Editing a nanobody against bacterial TsaE

The target is the bacterial tRNA threonylcarbamoyladenosine biosynthesis protein TsaE.

Target sequence: MEWTSNSPDETRFLGTQLLRDFPELKVICLYGSLGSGKTCFVKGIGEALGIEAGLIKSPTFTHLFEYQTKVRILYHFDFYRQEELGSFDWDWWNELLGRDNDLLVVEWADRIFSYLPENRLDVRFISGKNQERKLEFKFLP

Starting nanobody sequence: QVQLQESGGGLVQAGGSLRLSCAASGSSISNSNVGWYRQAPGKQREFVAISNGGSAAYAGSVKGRFTISRDNAKNTVYLQMNSLEPEDTAVYYCNVLRRLEQYWGQGTQVTVSA

Here is the predicted structure of the unmutated complex.
């Protein structure tokens, strides 16, 4: 399924709608180049959980931001920086995958392909002409 | 399924106003993004406005002139178009996104004369 967005607001509203339509989602994996709209999309997801959009930042340098809500914890991962993967706590990662009330949103998920759960949503951000962004959605398995 | 019906188009002089309606049936749109798009002759369909129920976003060419609103009790979304220009002449379509599927109306013609 493919969507075209022509603005950051459209991308953000799409993120909000996704979680409204699929509140059971556990793992969402985001793929695309820097500046492709991934963080705008995560802001929309966060808004569906009651998180103010201004509080959501790209975790490129920190690898992770956690956002506590009344009912769920949003874990926003960014695996852009590969040199630190050897020290990452993969036992902890597997524990998060087993929890019921967490939502994991993973930027640059292709960097950790062997650690991704089979049950997930993949969202691919493809730059179009001008300010266009194309988003492709695939539910797995 | 969601069925969409646009109405409210017509002929108007430049500087005038029109209010478009998008009536939905089959299911509620209260939790859905609803968008307005337009297509002028010989051009591709372009984004006009979108509402997520609490907020709205607009294309730059219509910002400040057009306002999207909704009435959930009537399952209807509106586009108030003020200060119309000949460049606004197009067929206007509403769109609903539900579970990653798009639903489109048949469109309503807006013609703005100089």
């Amino acid at each position: 399924m493919e969507w075209t967005s022509n603005s950051p607001d459209e991308t953000r509203f799409l993120g909000t709608q996704l979680l409204r339509d699929f509140p059971e989602l556990k793992v969402i994996c985001l793929y695309g180049s820097l500046g492709s709209g991934k963080t705008c999309f995560v802001k929309g997801i966060g808004e569906a959980l009651g998180i103010e959009a201004g509080l959501i930042k790209s975790p490129t340098f920190t690898h992770l931001f956690e956002y506590q809500t009344k009912v769920r914890i949003l874990y926003h991962f960014d695996f852009y920086r590969q040199e630190e993967l050897g020290s990452f706590d993969w036992d902890w990662w597997n524990e998060l995958l087993g929890r019921d009330n967490d939502l994991l949103v993973v930027e640059w998920a292709d960097r950790i392909f062997s650690y991704l759960p089979e049950n997930r949503l993949d969202v691919r951000f493809i730059s179009g002409k001008n300010q266009e962004r194309k988003l492709e959605f695939k539910f797995l398995p | 399924q969601v069925q969409l019906q646009e109405s409210g188009g017509g002929l108007v002089q430049a500087g005038g106003s029109l209010r478009l309606s998008c009536a939905a049936s089959g299911s509620s749109i209260s939790n859905s993004n609803v968008g307005w798009y337009r297509q002028a002759p010989g051009k591709q369909r372009e984004f006009v406005a979108i509402s997520n129920g609490g907020s709205a976003a607009y294309a730059g060419s219509v910002k400040g002139r057009f306002t999207i609103s909704r009435d959930n009790a009537k399952n209807t979304v509106y586009l108030q178009m003020n200060s119309l220009e000949p460049e606004d002449t197009a067929v206007y379509y509403c769109n609903v996104l539900r579970r990653l599927e798009q639903y489109w109306g048949q469109g309503t013609q807006v013609t703005v004369s100089a």

Every structure and outcome here comes from a computational prediction, and none has been measured in an experiment.

The first design changes N to D at position 33, in the nanobody's CDR1 loop (numbering is sequential along each chain). N33 lies against the target's F13 and Q17, with a side-chain hydrogen bond to the backbone of F13 and another from its own backbone to Q17. The edit is predicted to be deleterious, so the starting sequence remains the parent, the best design so far. D33 keeps the other contacts but loses the bond to F13. Asparagine's amide can donate a hydrogen bond to a backbone carbonyl, whereas aspartate's carboxylate cannot, so the edit probably leaves a charge poorly satisfied beside an aromatic ring.

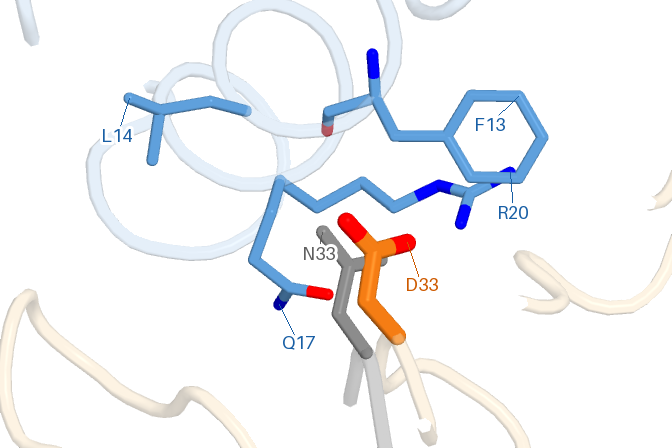
N to D at position 33 with target residues F13, L14, Q17 and R20, showing the old side chain in gray, the new one in orange and the target's residues in blue. These views use one predicted model apiece and draw its polar contacts as dashes; a bond that most other predictions lack is treated as absent in the text.

The next design changes N to Y at position 33, again replacing the asparagine that touches the target's F13 and Q17. Computed binding goes up, and this design becomes the parent. Y33 also gives up the bond to F13, but it keeps the other contacts and reaches the target's W3. Nearby, the binder's I50 gains contact with target E10, and the backbone of binder N31 switches its hydrogen bond from target Q17 to R20. A large ring covering nonpolar surface appears to be worth more here than the lost hydrogen bond.

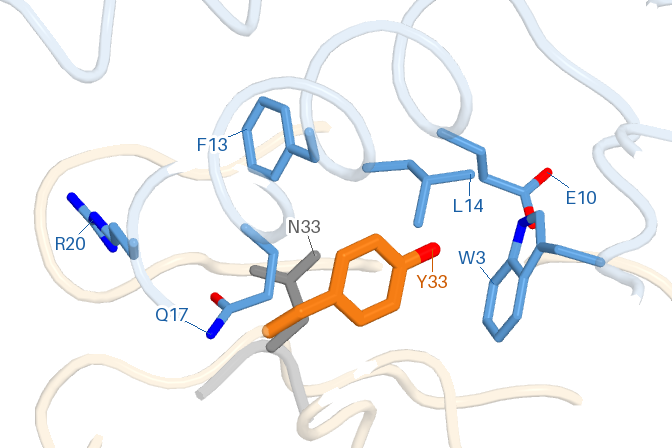
N to Y at position 33, with target residues W3, E10, F13, L14, Q17 and R20.

In CDR3, a design changes L to T at position 97, where the leucine rests against the target's W3 and Q17. This edit is predicted to strengthen binding and is carried forward with Y33. T97 no longer reaches Q17, but it stays against W3 and forms a hydrogen bond with it. Tryptophan is mostly nonpolar yet carries a ring NH, and threonine offers both a methyl group and a hydroxyl. That match likely accounts for the gain, which comes even though binder N31 loses its backbone bond to target R20.

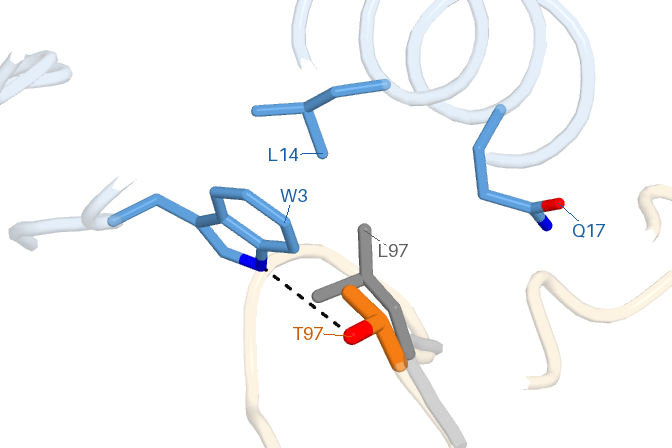
L to T at position 97, with target residues W3, L14 and Q17.

The following design changes S to E at position 51, a CDR2 residue that only grazes the target's F13. The edit is predicted to be neutral, and the parent stays. E51 is just as marginal to the interface as the serine, which suggests that its added length and charge lie away from the target.

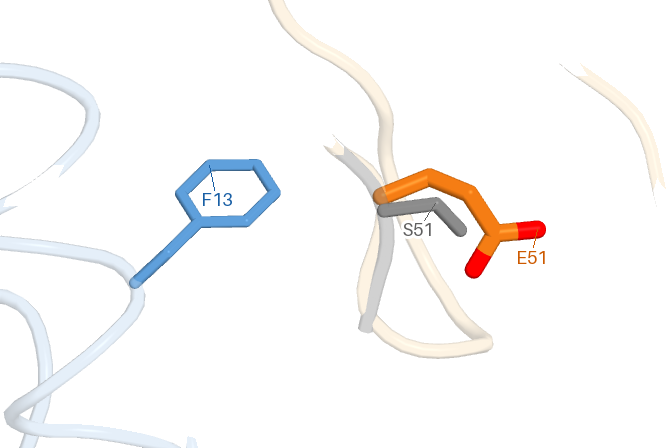
S to E at position 51, with target residue F13.

Back in CDR1, a design changes Y to A at position 33. The parent's tyrosine touches the target's W3, F13 and Q17. Computed binding drops sharply, and the edit is discarded. A33 retains the contact and backbone bond with Q17 but reaches neither aromatic residue. The binder's I50 also loses target D9 and E10, and its T97 loses the hydrogen bond to W3. A lone methyl group seems too small for this space, and the wider losses suggest that bulk here helps seat the neighboring residues.

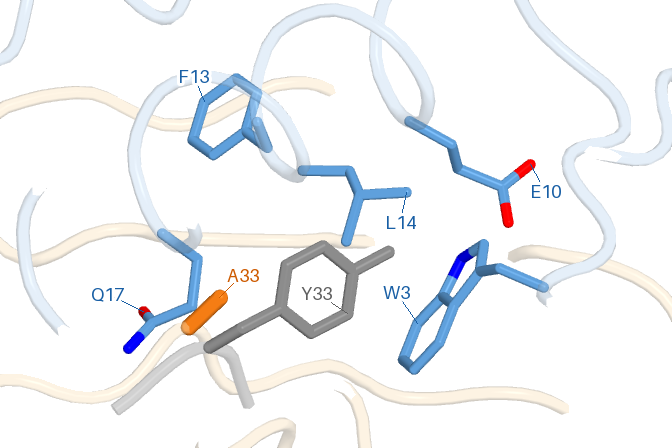
Y to A at position 33, with target residues W3, E10, F13, L14 and Q17.

Another design pairs S to E at position 51 with S to A at position 55. In the parent, both CDR2 serines make only glancing contact with the target's F13. The pair ranks about level with the parent and is not kept. E51 and A55 remain at the fringe of F13, so there is apparently little interaction for either edit to disturb.

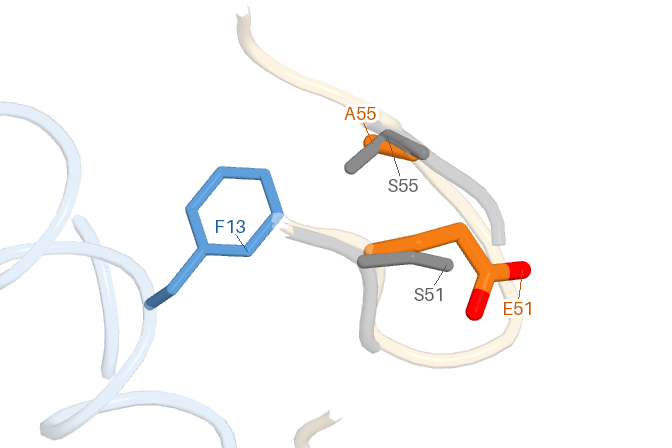
S to E at position 51 and S to A at position 55, with target residue F13.

The next design combines N to E at position 52 with T to F at position 97. The binder's N52 lies against target F13 and R20 and bonds to R20 through its backbone, while T97 touches and hydrogen-bonds to target W3. Together the edits are predicted to weaken binding greatly, and neither is kept. The nanobody can no longer be placed reliably on the target, so there are no new contacts to interpret. Phenylalanine lacks threonine's hydroxyl and may crowd W3, and glutamate may sit poorly beside F13, but the damage cannot be assigned to either edit alone.

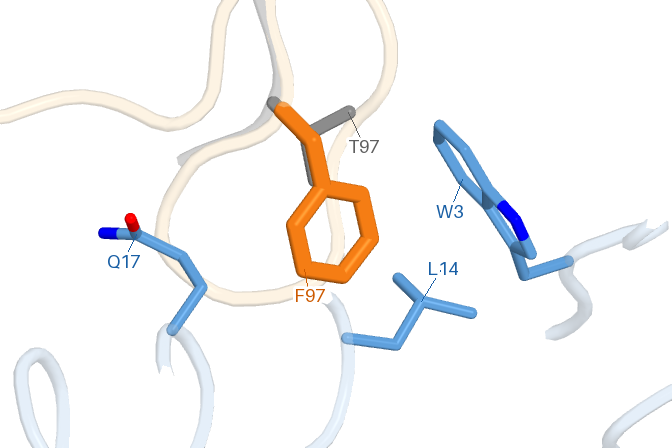
T to F at position 97, with target residues W3, L14 and Q17.

Further along CDR3, a design changes L to I at position 100. The leucine nestles among the target's M1, L18, F22, F137 and F139, a hydrophobic cluster. This design ranks far lower, and the parent keeps L100. The predicted complex is too uncertain to show where I100 goes. The two side chains have the same atoms, but isoleucine branches at the beta carbon, closer to the backbone. A reasonable inference is that the cluster needs leucine's shape as well as its hydrophobicity.

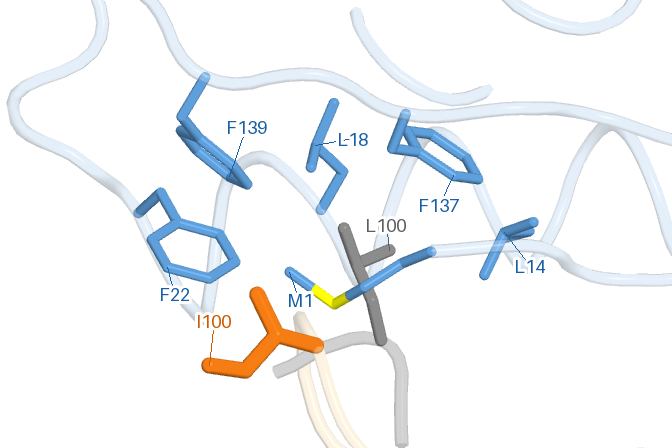
L to I at position 100, overlaid on the parent's pose, with target residues M1, L14, L18, F22, F137 and F139.

A further design changes N to Y at position 52 and Q to R at position 102. N52 contacts the target's F13 and R20, and Q102, in CDR3, leans on the target's W3. The combination is predicted to be strongly deleterious and is dropped. Again, no trustworthy binding arrangement emerges. Tyrosine may be too bulky at 52, or arginine may fit badly by W3. Both designs that replace N52 fare badly, but each carries a second edit, so neither proves that the asparagine is required.

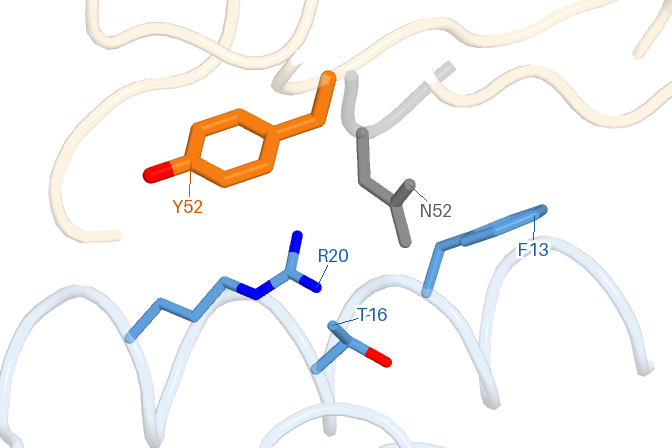
N to Y at position 52, with target residues F13, T16 and R20.

Next come Y to I at position 33 and A to I at position 57, in one design. Y33 touches the target's W3, F13 and Q17, and A57, in CDR2, sits against the target's D9 and F13. Computed binding goes down steeply, leaving the parent in place. I33 still touches F13 and Q17 but loses W3 and the backbone bond to Q17, while I57 has the same partners as the alanine. The binder's framework residue Y37 also loses target E10, and its I50 loses target D9. Branching near the backbone at 33 or extra bulk at 57 could be shifting the nanobody, and this design cannot separate the two.

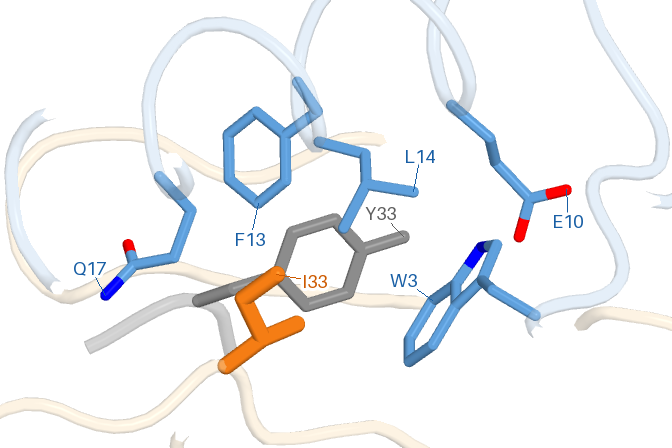
Y to I at position 33, with target residues W3, E10, F13, L14 and Q17.

Another design changes S to D at position 32 and Y to L at position 33. S32 only brushes the target's Q17, while Y33 spans the target's W3, F13 and Q17. The pair is predicted to be beneficial, and both edits join T97 in the new parent. D32 stays at the edge of Q17. L33 lies against F13 and Q17 and keeps the backbone bond to Q17, although it does not reach W3 and binder I50 loses target D9. These contacts do not explain the gain. Leucine may simply fit more comfortably than tyrosine, but neither edit is tested alone. The result does show that a design can rank well without position 33 touching W3.

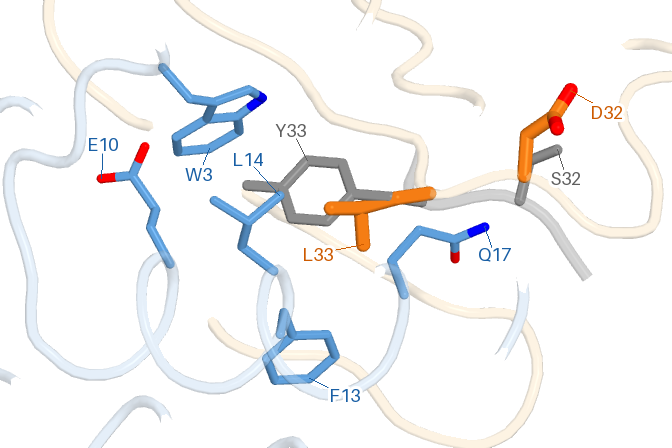
Y to L at position 33 and S to D at position 32, with target residues W3, E10, F13, L14 and Q17.

From this parent, a design changes L to M at position 33, replacing the leucine that contacts the target's F13 and Q17. Computed binding is essentially unchanged, so L33 stays. M33 preserves those contacts and the backbone bond, and it also reaches the target's W3 and L14. Touching more residues need not improve a design: the cost of ordering methionine's flexible chain may offset the added contact.

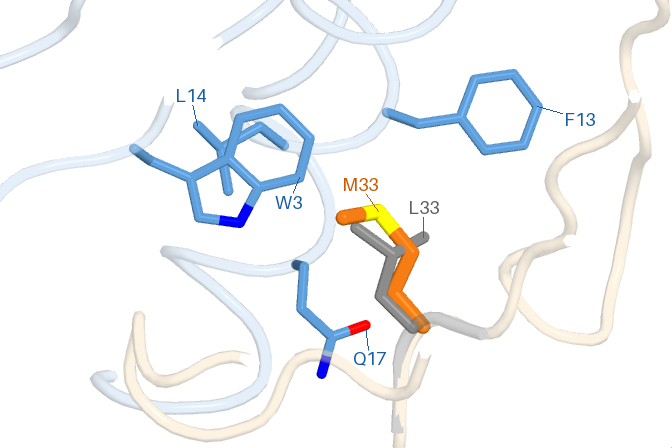
L to M at position 33, with target residues W3, F13, L14 and Q17.

In CDR2, a design changes S to G at position 51, where the serine still has minimal contact with the target's F13. It ranks alongside the parent and is not adopted. G51 is equally peripheral. With glutamate and glycine both tolerated, this side chain probably contributes little to the interface.

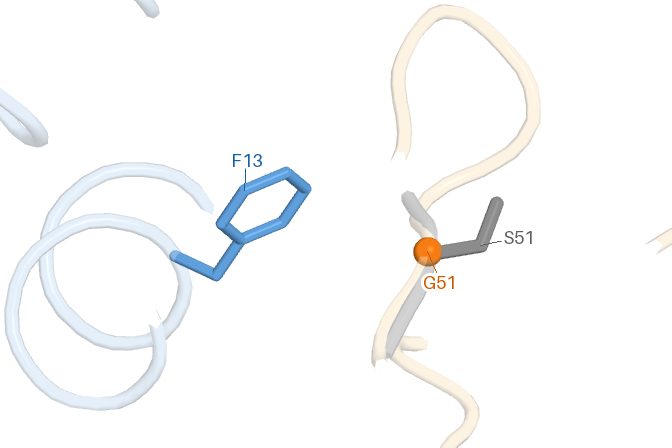
S to G at position 51, with target residue F13.

The next design changes D to Y at position 32, where the aspartate only skims the target's Q17. The predicted effect is neutral, and D32 is retained. Y32 scarcely meets Q17 either. Elsewhere, binder L33 gains contact with target L14 and binder R98 forms a salt bridge with target D21, while T97 loses its close packing against target W3. These shifts may cancel or may each matter little. Either way, a negative charge at 32 appears unnecessary, which hints that leucine mattered more in the earlier paired edit.

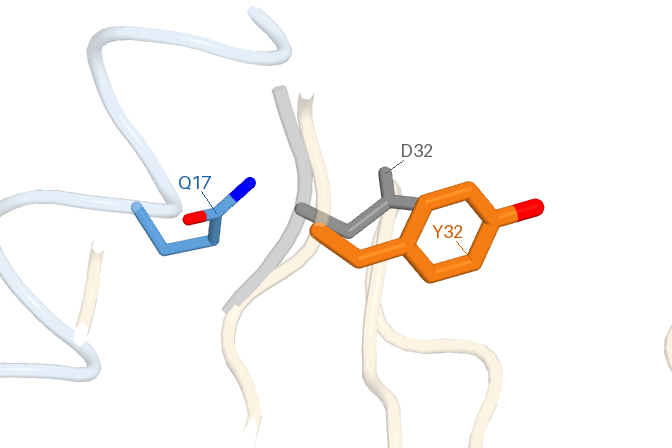
D to Y at position 32, with target residue Q17.

One residue away, a design changes N to H at position 31. In the parent, N31 hydrogen-bonds through its backbone to the target's Q17 and R20. Computed binding holds steady, and the parent is unchanged. H31 makes both of the same bonds, and the swap is likely tolerated because they depend on main-chain atoms that the edit leaves intact.

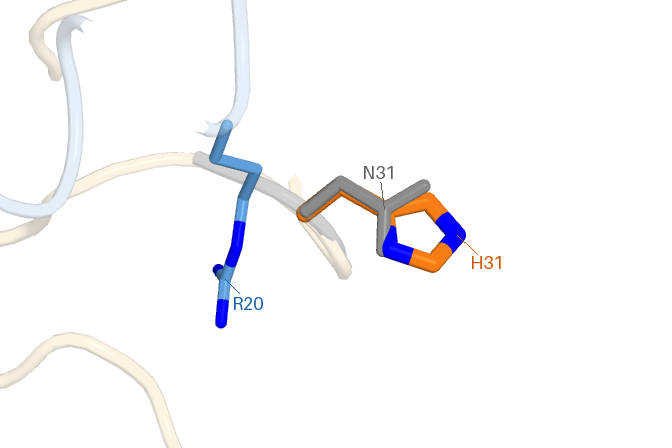
N to H at position 31, with target residue R20.

The best design overall differs from the start by S to D at position 32, N to L at position 33 and L to T at position 97. It ranks far higher than the starting nanobody, and its interface is predicted with confidence.

Final nanobody sequence: QVQLQESGGGLVQAGGSLRLSCAASGSSISNDLVGWYRQAPGKQREFVAISNGGSAAYAGSVKGRFTISRDNAKNTVYLQMNSLEPEDTAVYYCNVTRRLEQYWGQGTQVTVSA

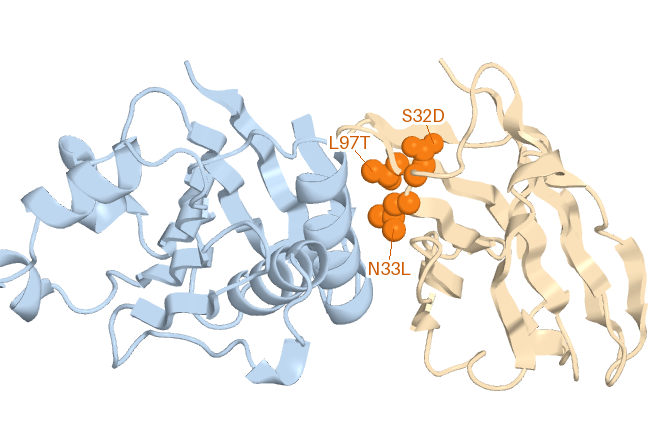
The whole final complex, with the target in pale blue, the binder in pale orange and the side chains that differ from the start as orange spheres.

The predictions favor a binder that covers this target's nonpolar surfaces with side chains of the appropriate shape. At binder position 33, facing target F13 and Q17, they favor a sizable, largely nonpolar residue that preserves the backbone bond to Q17. Leucine and methionine serve about equally, and tyrosine improves on asparagine. Aspartate and alanine are disfavored, and isoleucine is suspect, though it is seen only with a second edit. At position 97 they favor threonine, small and able to hydrogen-bond to target W3. At position 100 they favor leucine in the cluster of target M1, L18, F22, F137 and F139, where even isoleucine is predicted to be very costly.

Around these positions, the modelled interface uses the binder's Y37, F47 and I50 against target E10, its R99 against target D21 and F22, and backbone bonds from its position 31 to target Q17 and R20. The binder's N52, A57 and Q102 are best left in place, with the caution that the evidence against larger or charged residues there, and against phenylalanine at 97, comes only from paired edits. Binder positions 31, 32, 51 and 55 tolerate the substitutions tried, and the predictions show no clear preference among their side chains.